# A minibinder against an EthD family reductase

The target was an EthD family reductase from Mycobacteriales.

Target sequence: MFKAIALLTRRADLTREQFIEYYETRHAPLITSLLPPFREYRRNFLEHDDRLAGPDAPAADFDVVSEFVFDDRAGYEAMLAAYAVPDTARRIAADEENFVDRTRTRMYVVETRSTDTGA

Starting binder sequence: MLTFTEFVRKNYPDVADVDEEFVKAFEQLLGYSADEIAEALENVPEYLQIIFDYRFKLLREYLEENQ

Predicted complex (target, then binder):
Amino acid sequence: MFKAIALLTRRADLTREQFIEYYETRHAPLITSLLPPFREYRRNFLEHDDRLAGPDAPAADFDVVSEFVFDDRAGYEAMLAAYAVPDTARRIAADEENFVDRTRTRMYVVETRSTDTGA
Amino acid sequence: MLTFTEFVRKNYPDVADVDEEFVKAFEQLLGYSADEIAEALENVPEYLQIIFDYRFKLLREYLEENQ
Repeated sequence: MFKAIALLTRRADLTREQFIEYYETRHAPLITSLLPPFREYRRNFLEHDDRLAGPDAPAADFDVVSEFVFDDRAGYEAMLAAYAVPDTARRIAADEENFVDRTRTRMYVVETRSTDTGA
Repeated sequence: MLTFTEFVRKNYPDVADVDEEFVKAFEQLLGYSADEIAEALENVPEYLQIIFDYRFKLLREYLEENQ
């Protein structure tokens, strides 16, 4: 299993609800139509008003953690190659301009550790 | 004529084992010109440009040698 995460920030002129609606109804369908199938594609939208944090902890500067899961590194590389196709890159960029502050996007390949808690 | 994989192995022997999946996946881009790939790179977010700088460098070198 191979996972990457992306931290996306909504455009300053959008509400959280507008950001979620666009992501779920326009962007996520576009991504799944343009890129090879993911093993899993999750969007985890932060509930900023319902955070658990110490009084001095800075507020998050992103609005969503998007998870992209692949069977292996070859699947991740296939996604990158598909993204680099000129028409694909152009269409994704144009769509992101509608709801994302692209100057703040960060993406990480992660090492996932899990514990089965007996469910 | 060398394949892209053979080109990478010949000219960048230290990366071959780590990069075989990327090289294989990126062979699909050999149907595009260096200028078309450069335009695509301008459209990706900055964090992907860092990843693509290396891959794009290899593609461009291959295309220039095998035109």

All structures and binding effects described here were computed, and none was measured.

## Binder helices 2, 3 and 4

Round 1 made three swaps in the binder: E to V at position 21, E to D at position 36 and R to I at position 55. In silico, they left affinity for the target about where it was. The swaps lay in helices 2, 3 and 4, respectively, and traded two charged side chains for branched hydrophobic ones while shortening an acidic one. Neither the starting design nor the variant could be placed reliably on the target, so there were no contacts to compare. The starting design remained the best design so far.

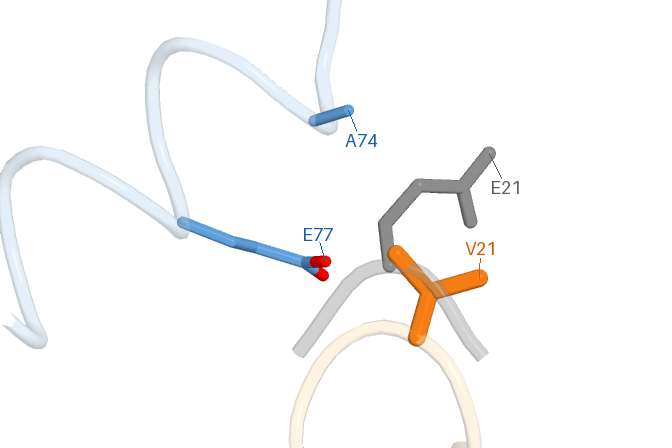
E to V at binder position 21 is shown near target A74 and E77, with the old side chain in gray, the new one in orange and target residues in blue. These views use one predicted model apiece and draw its polar contacts as dashes; the text counts only contacts that most of the models share.

Round 2 swapped A to I at position 40, in helix 3, and the computed call was that binding went down. Isoleucine is bulkier than alanine and less favorable in a helix, which may have mattered, but both binding modes were too uncertain to show a cause. The swap was dropped.

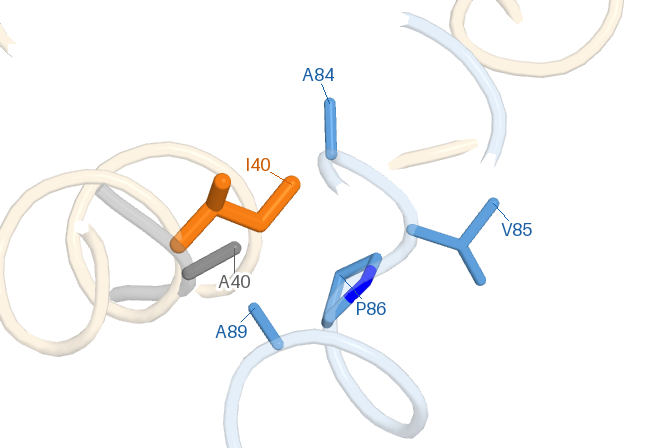
A to I at binder position 40 is shown with target A84, V85, P86 and A89.

Round 3 tried F to I at position 26, in helix 2. Put simply, the binder was predicted to stick less tightly. Replacing a broad aromatic ring with a smaller, branched side chain could have disturbed packing within the binder or against the target. With no trustworthy placement, the two possibilities could not be told apart. F26 stayed.

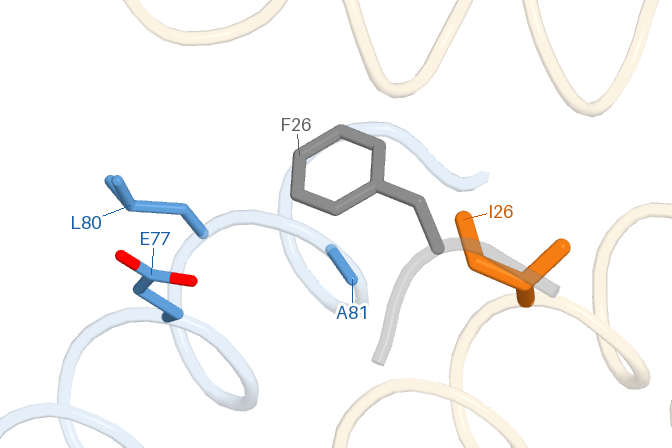
F to I at binder position 26 is shown with target E77, L80 and A81.

Round 4 combined E to I at position 21, N to E at position 43 and Y to R at position 47. Predicted binding by this variant trailed that of the best design so far. The swaps altered the charge of helices 2, 3 and 4, but the binder still had no well-defined seat on the target. No single swap could be blamed, and all were discarded.

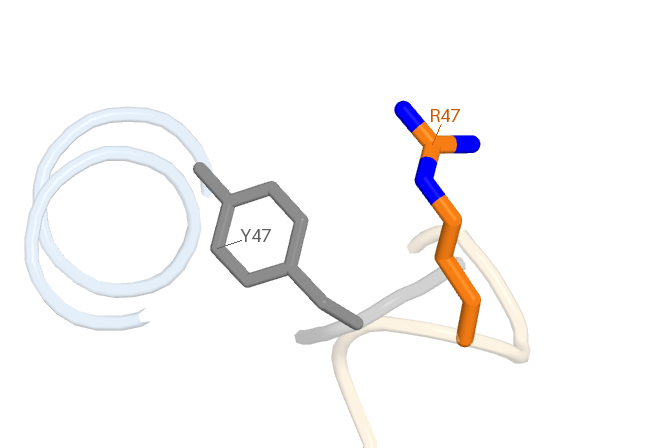
Y to R at binder position 47 is shown with the old binder laid onto the new pose and no target residue close enough to draw.

## The turn after binder helix 3 and the edge near target E77

Round 5 swapped N to Y at position 43, at the end of helix 3, and V to L at position 44, in the following loop. In silico, the pair raised affinity for the target. The binder now had a credible placement. Its Y43 lay against target A89, R90 and A93 and formed a backbone hydrogen bond to target R102, while its L44 rested on target Y83 and A89.

A tyrosine ring can cover alanine methyl groups and the nonpolar stem of an arginine better than a short, polar asparagine can, and leucine reaches farther than valine. Together they plausibly supplied a hydrophobic anchor, although their separate contributions were unknown. Both were carried forward.

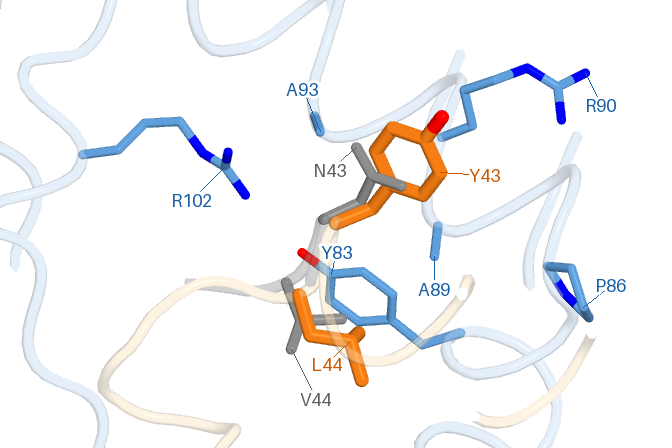
N to Y at binder position 43 and V to L at position 44 are shown with target Y83, P86, A89, R90, A93 and R102.

Round 6 tried E to P at position 46, at the start of helix 4, and the prediction was that binding stayed flat. The glutamate had made no lasting contact with the target, and the proline only grazed target R102 and T103. Elsewhere, binder F26 came away from target L80. Proline is often tolerated in the first turn of a helix, where the backbone NH that it lacks is not needed for a helical hydrogen bond. That may be why it did no evident harm, but the swap was not kept.

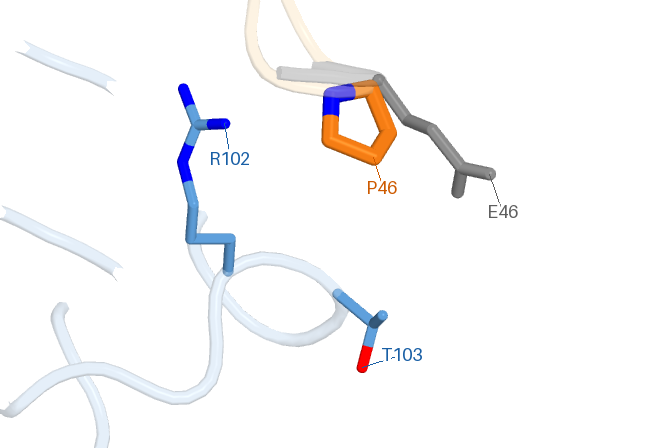
E to P at binder position 46 is shown with target R102 and T103.

Round 7 swapped F to R at position 22, in helix 2. In plain terms, the modelled binder held on far less tightly. F22 had only brushed target E77, yet with arginine there the binder no longer had a reliable placement. So light a contact did not explain so large a loss; the ring may also have supported the binder's own packing. F22 was retained.

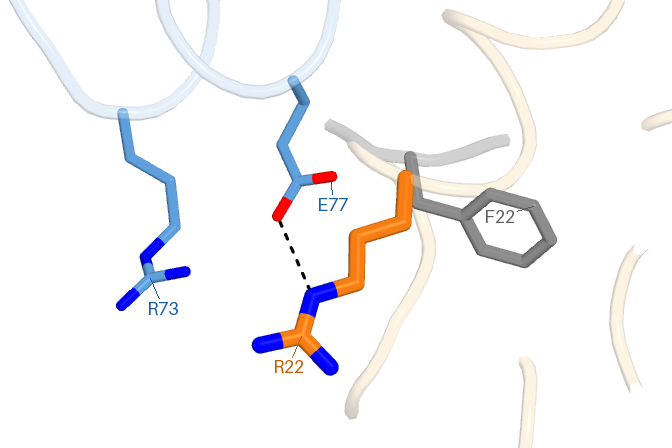
F to R at binder position 22 is shown with target R73 and E77.

Round 8 brought together T to V at position 5, E to P at position 46 and I to V at position 50. Computed binding by this variant surpassed that of the best design so far. Position 5, in helix 1, and position 50, in helix 4, made no consistent contact with the target before or after. Binder P46 settled against target R102, a contact the glutamate had not made, and binder F26 again left target L80.

Although P46 made the visible new contact, that swap alone had brought no gain in round 6. The benefit could have come from either valine acting within the binder, or from the combination. All three swaps were carried forward.

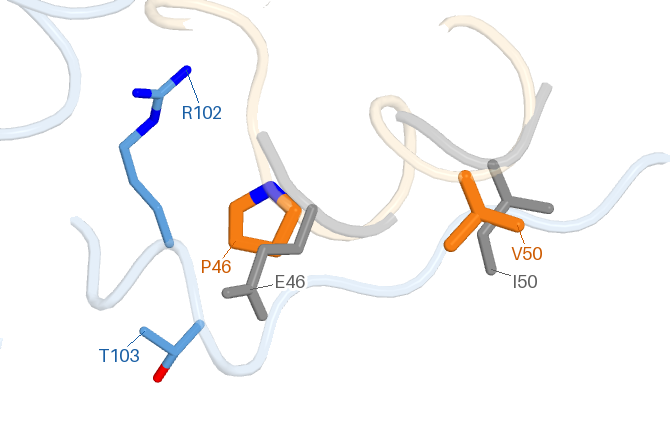
E to P at binder position 46 and I to V at position 50 are shown with target R102 and T103.

Round 9 paired D to P at position 19 with Y to W at position 43. In silico, these swaps lowered affinity for the target. In helix 2, position 19 exchanged a glancing contact with target R73 for one with target E77. Binder W43 kept the tyrosine's packing against target A89 and R90 and the backbone hydrogen bond to R102, but it lost target A93. The larger ring may have fitted this patch less well, or the proline may have disturbed helix 2. Neither swap was kept.

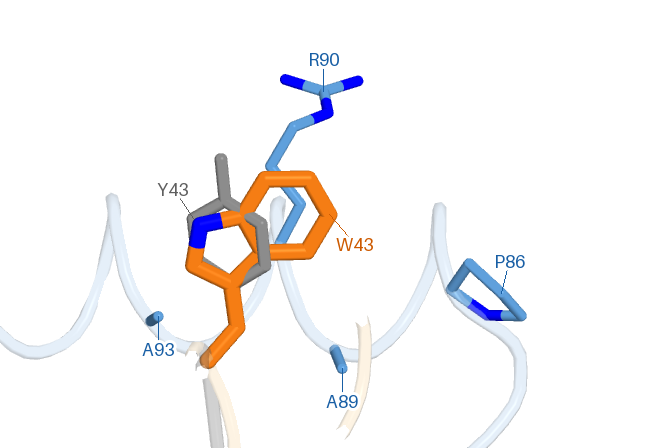
Y to W at binder position 43 is shown with target P86, A89, R90 and A93.

Round 10 repeated F to R at position 22, now alongside the swaps from round 8. The computed verdict was that binding fell. In this background F22 lay against target E77. The arginine kept that contact and added a salt bridge to E77, but it also came close to the positive charge of target R73, and binder F26 lost its contact with target A81. Repulsion and the loss of aromatic packing probably outweighed the salt bridge, which often earns little when exposed to water. The swap was dropped.

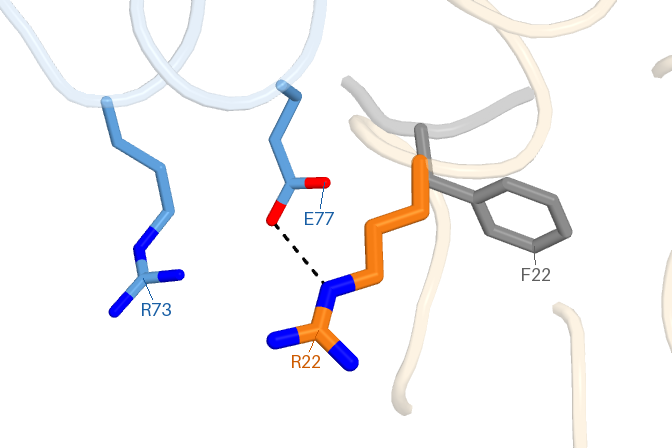
F to R at binder position 22 is shown beside target R73 and E77.

## Around target residues A81 to D87

Round 11 swapped L to R at position 29, in helix 2. Put simply, the binder was expected to stick far less tightly. L29 had covered target A84 and V85, whereas the arginine variant had no dependable binding mode. Those small hydrophobic side chains offer nothing to balance a charge, so stripping water from an arginine there was probably costly. The leucine stayed.

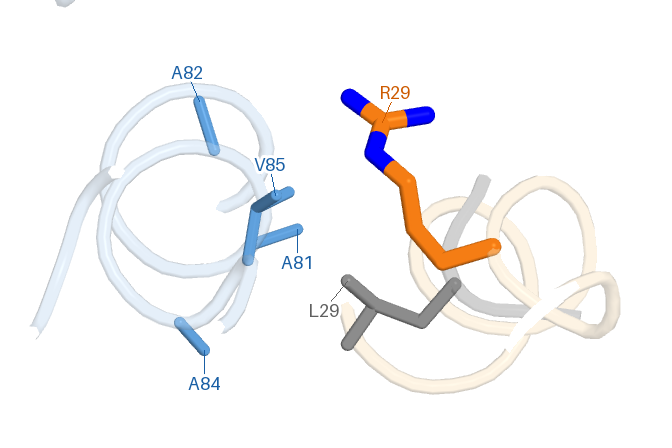
L to R at binder position 29 is shown with target A81, A82, A84 and V85.

Round 12 tried L to V at position 48, in helix 4, and predicted binding fell short of that of the best design so far. L48 had pressed against target Y83. The shorter valine lost that contact and only skimmed target M107, and binder P45 also came off Y83. Meanwhile, binder F26 regained target L80, and binder R55 moved near the like-charged target R73. Leucine's reach appeared to help seat this part of the binder on the Y83 ring, and L48 was retained.

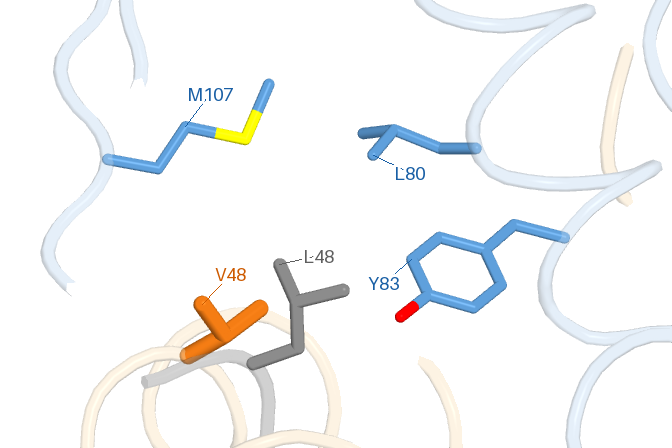
L to V at binder position 48 is shown with target L80, Y83 and M107.

Round 13 swapped L to W at position 29. In silico, this sharply lowered affinity for the target. Where leucine had sat on target A84 and V85, tryptophan left the binder without a convincing placement. Being hydrophobic was evidently not enough here, and the wide, rigid double ring may have been the wrong shape for the space. The swap was discarded.

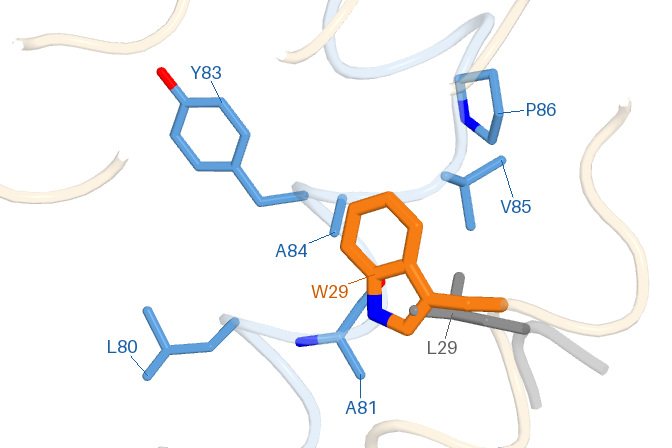
L to W at binder position 29 is shown with the variant laid onto the earlier design's pose, beside target L80, A81, Y83, A84, V85 and P86.

Round 14 tried L to Y at position 29, and the computed call was that binding went up. Y29 preserved the packing against target A84 and V85 and added a hydrogen bond to the backbone of target A81. Its neighbors adjusted too. Binder Q28 moved from target A81 to V85, and binder Y32 gained packing and a hydrogen bond with target D87. Binder A25 and F26 lost their respective contacts with target E77 and A81.

One reading fits all the residues tried at position 29: the site favored an uncharged side chain narrower than tryptophan. Tyrosine could cover the same nonpolar surface as leucine while offering a hydroxyl to the target's backbone. Y29 was carried forward.

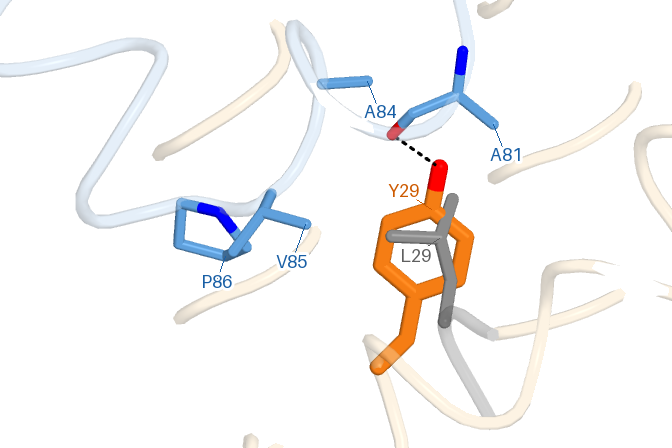
L to Y at binder position 29 is shown with target A81, A84, V85 and P86.

Round 15 swapped Y to N at position 32, in the loop after helix 2. In short, the binder's predicted grip became far weaker. Y32 had stretched across target V85, P86 and D87 and hydrogen-bonded to D87, but the asparagine variant could not be placed with any certainty. Asparagine can also form hydrogen bonds, so the likelier loss was the ring's reach and its broad contact with valine and proline. Y32 stayed.

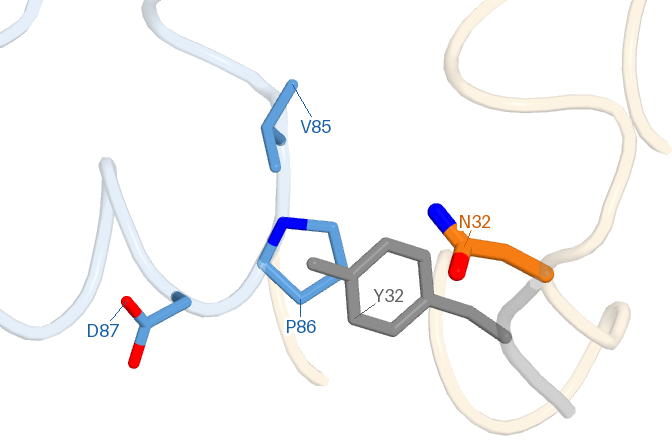
Y to N at binder position 32 is shown with target V85, P86 and D87.

Round 16 tried F to Y at position 56, in helix 4. Modelled binding by this variant lagged far behind that of the best design so far. Both rings rested on target A84, and the tyrosine even added a hydrogen bond to that residue's backbone, so the contacts did not explain the result. Perhaps burying the hydroxyl cost more than the bond returned. F56 was retained.

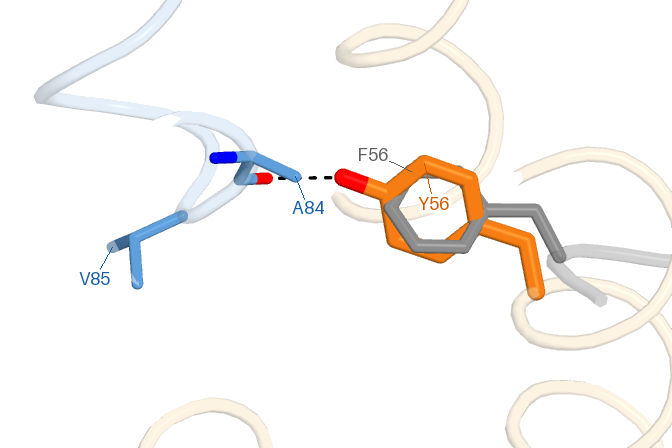
F to Y at binder position 56 is shown with target A84 and V85.

## Binder helix 2 opposite target E77 and L80

Round 17 swapped V to L at position 23, in helix 2. In silico, this greatly raised affinity for the target. Neither side chain made a sustained contact with the target, but other contacts shifted. Binder F22 gained packing against target E77 and L80, and binder Y29 against target A81. Binder E21 left target E77, and binder Y32 gave up both its packing and its hydrogen bond with target D87.

The effect was presumably indirect. Leucine favors helices more than valine does, and it may have steadied or repositioned helix 2 so that its aromatic side chains met the target better. The result also suggested that the bond to D87 was dispensable. L23 was carried forward.

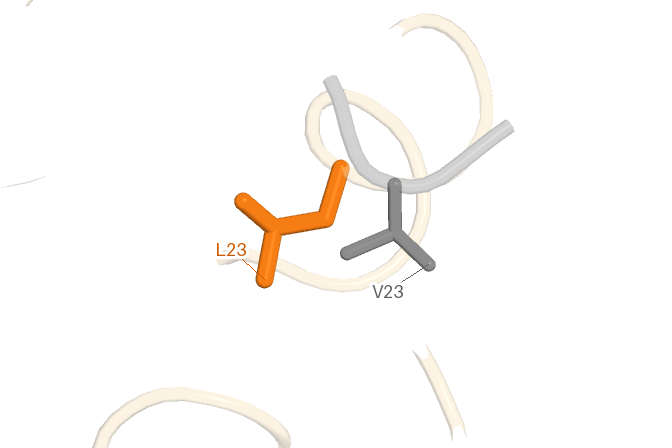
V to L at binder position 23 is shown with no target residue close enough to draw.

Round 18 combined F to R at position 22 with G to K at position 31, and the prediction was that binding dropped steeply. The arginine made a salt bridge with target E77 but gave up phenylalanine's packing against target E77 and L80. Binder R55 also gained a salt bridge with E77. Position 31, in the loop, had no stable contact with the target either way, although replacing a flexible glycine can strain a turn. Either swap could have contributed to the loss, and neither was kept.

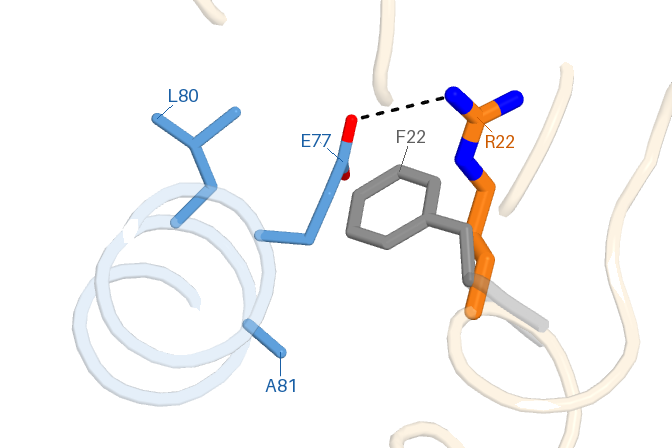
F to R at binder position 22 is shown with target E77, L80 and A81.

Round 19 made the swaps F to R at position 22, I to A at position 51 and Y to E at position 54. Put simply, this binder was predicted to stick far less tightly. R22 again paired with target E77, but it sat near the positive target R73 and lacked the ring's contact with target L80. In helix 4, position 51 lost a faint contact with L80, while position 54 did not engage the target before or after. Binder Y29 also lost its packing against target A81. The result agreed with the earlier arginine variants at position 22, though the other swaps may have weakened the binder's fold as well. All three were discarded.

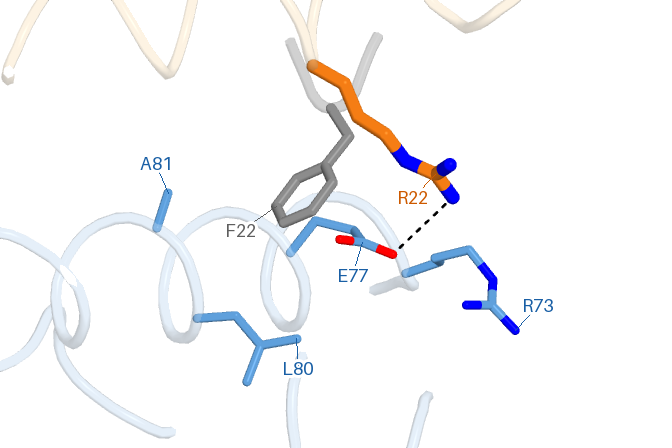
F to R at binder position 22 is shown with target R73, E77, L80 and A81.

## The interface as a whole

The best design overall came from round 17. It carried T to V at position 5, V to L at position 23, L to Y at position 29, N to Y at position 43, V to L at position 44, E to P at position 46 and I to V at position 50. It was predicted to bind far better than the starting design, and its interface was modelled with confidence.

Final binder sequence: MLTFVEFVRKNYPDVADVDEEFLKAFEQYLGYSADEIAEALEYLPPYLQVIFDYRFKLLREYLEENQ

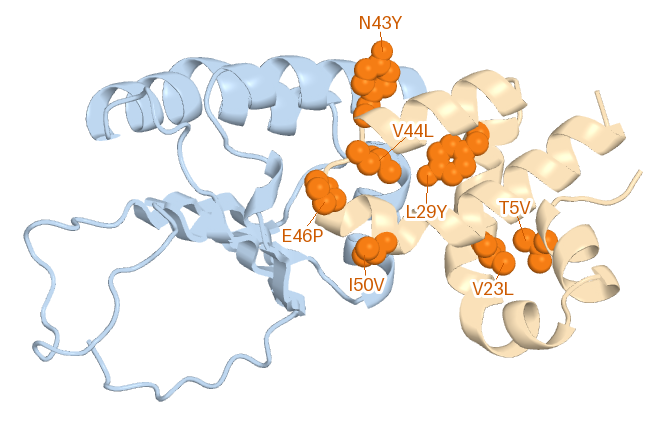
The whole final complex is shown with the target in pale blue, the binder in pale orange and the side chains that differ from the start as orange spheres.

The predictions favored aromatic and aliphatic side chains spread over the target's largely nonpolar surface from L80 to A93. On one side, binder F22 covered target E77 and L80. Binder Y29 covered target A81, A84 and V85 and hydrogen-bonded to the A81 backbone, while binder Y32 lay over target V85 and P86. On the other side, binder Y43 met target A89, R90, A93 and R102, and binder L44, P45 and L48 gathered around target Y83. Between them, binder F52 met target L80, A81 and A84, and binder F56 also rested on A84. Binder Q28, I37, A40 and Y47 completed the interface, reaching target V85, P86, T105 and M107.

Among the residues tried, the predictions favored phenylalanine at binder positions 22 and 56, tyrosine at 29 and 32, the pairing of tyrosine at 43 with leucine at 44, and leucine at 48. They also favored leucine at 23, which apparently supported the interface from behind. They disfavored arginine at 22 or 29, tryptophan at 29, shorter side chains at 32 or 48, a hydroxyl at 56, and, in the starting design, isoleucine at 26 or 40. Overall, well-fitted nonpolar packing was a better guide to predicted binding than the appearance of a new salt bridge or hydrogen bond.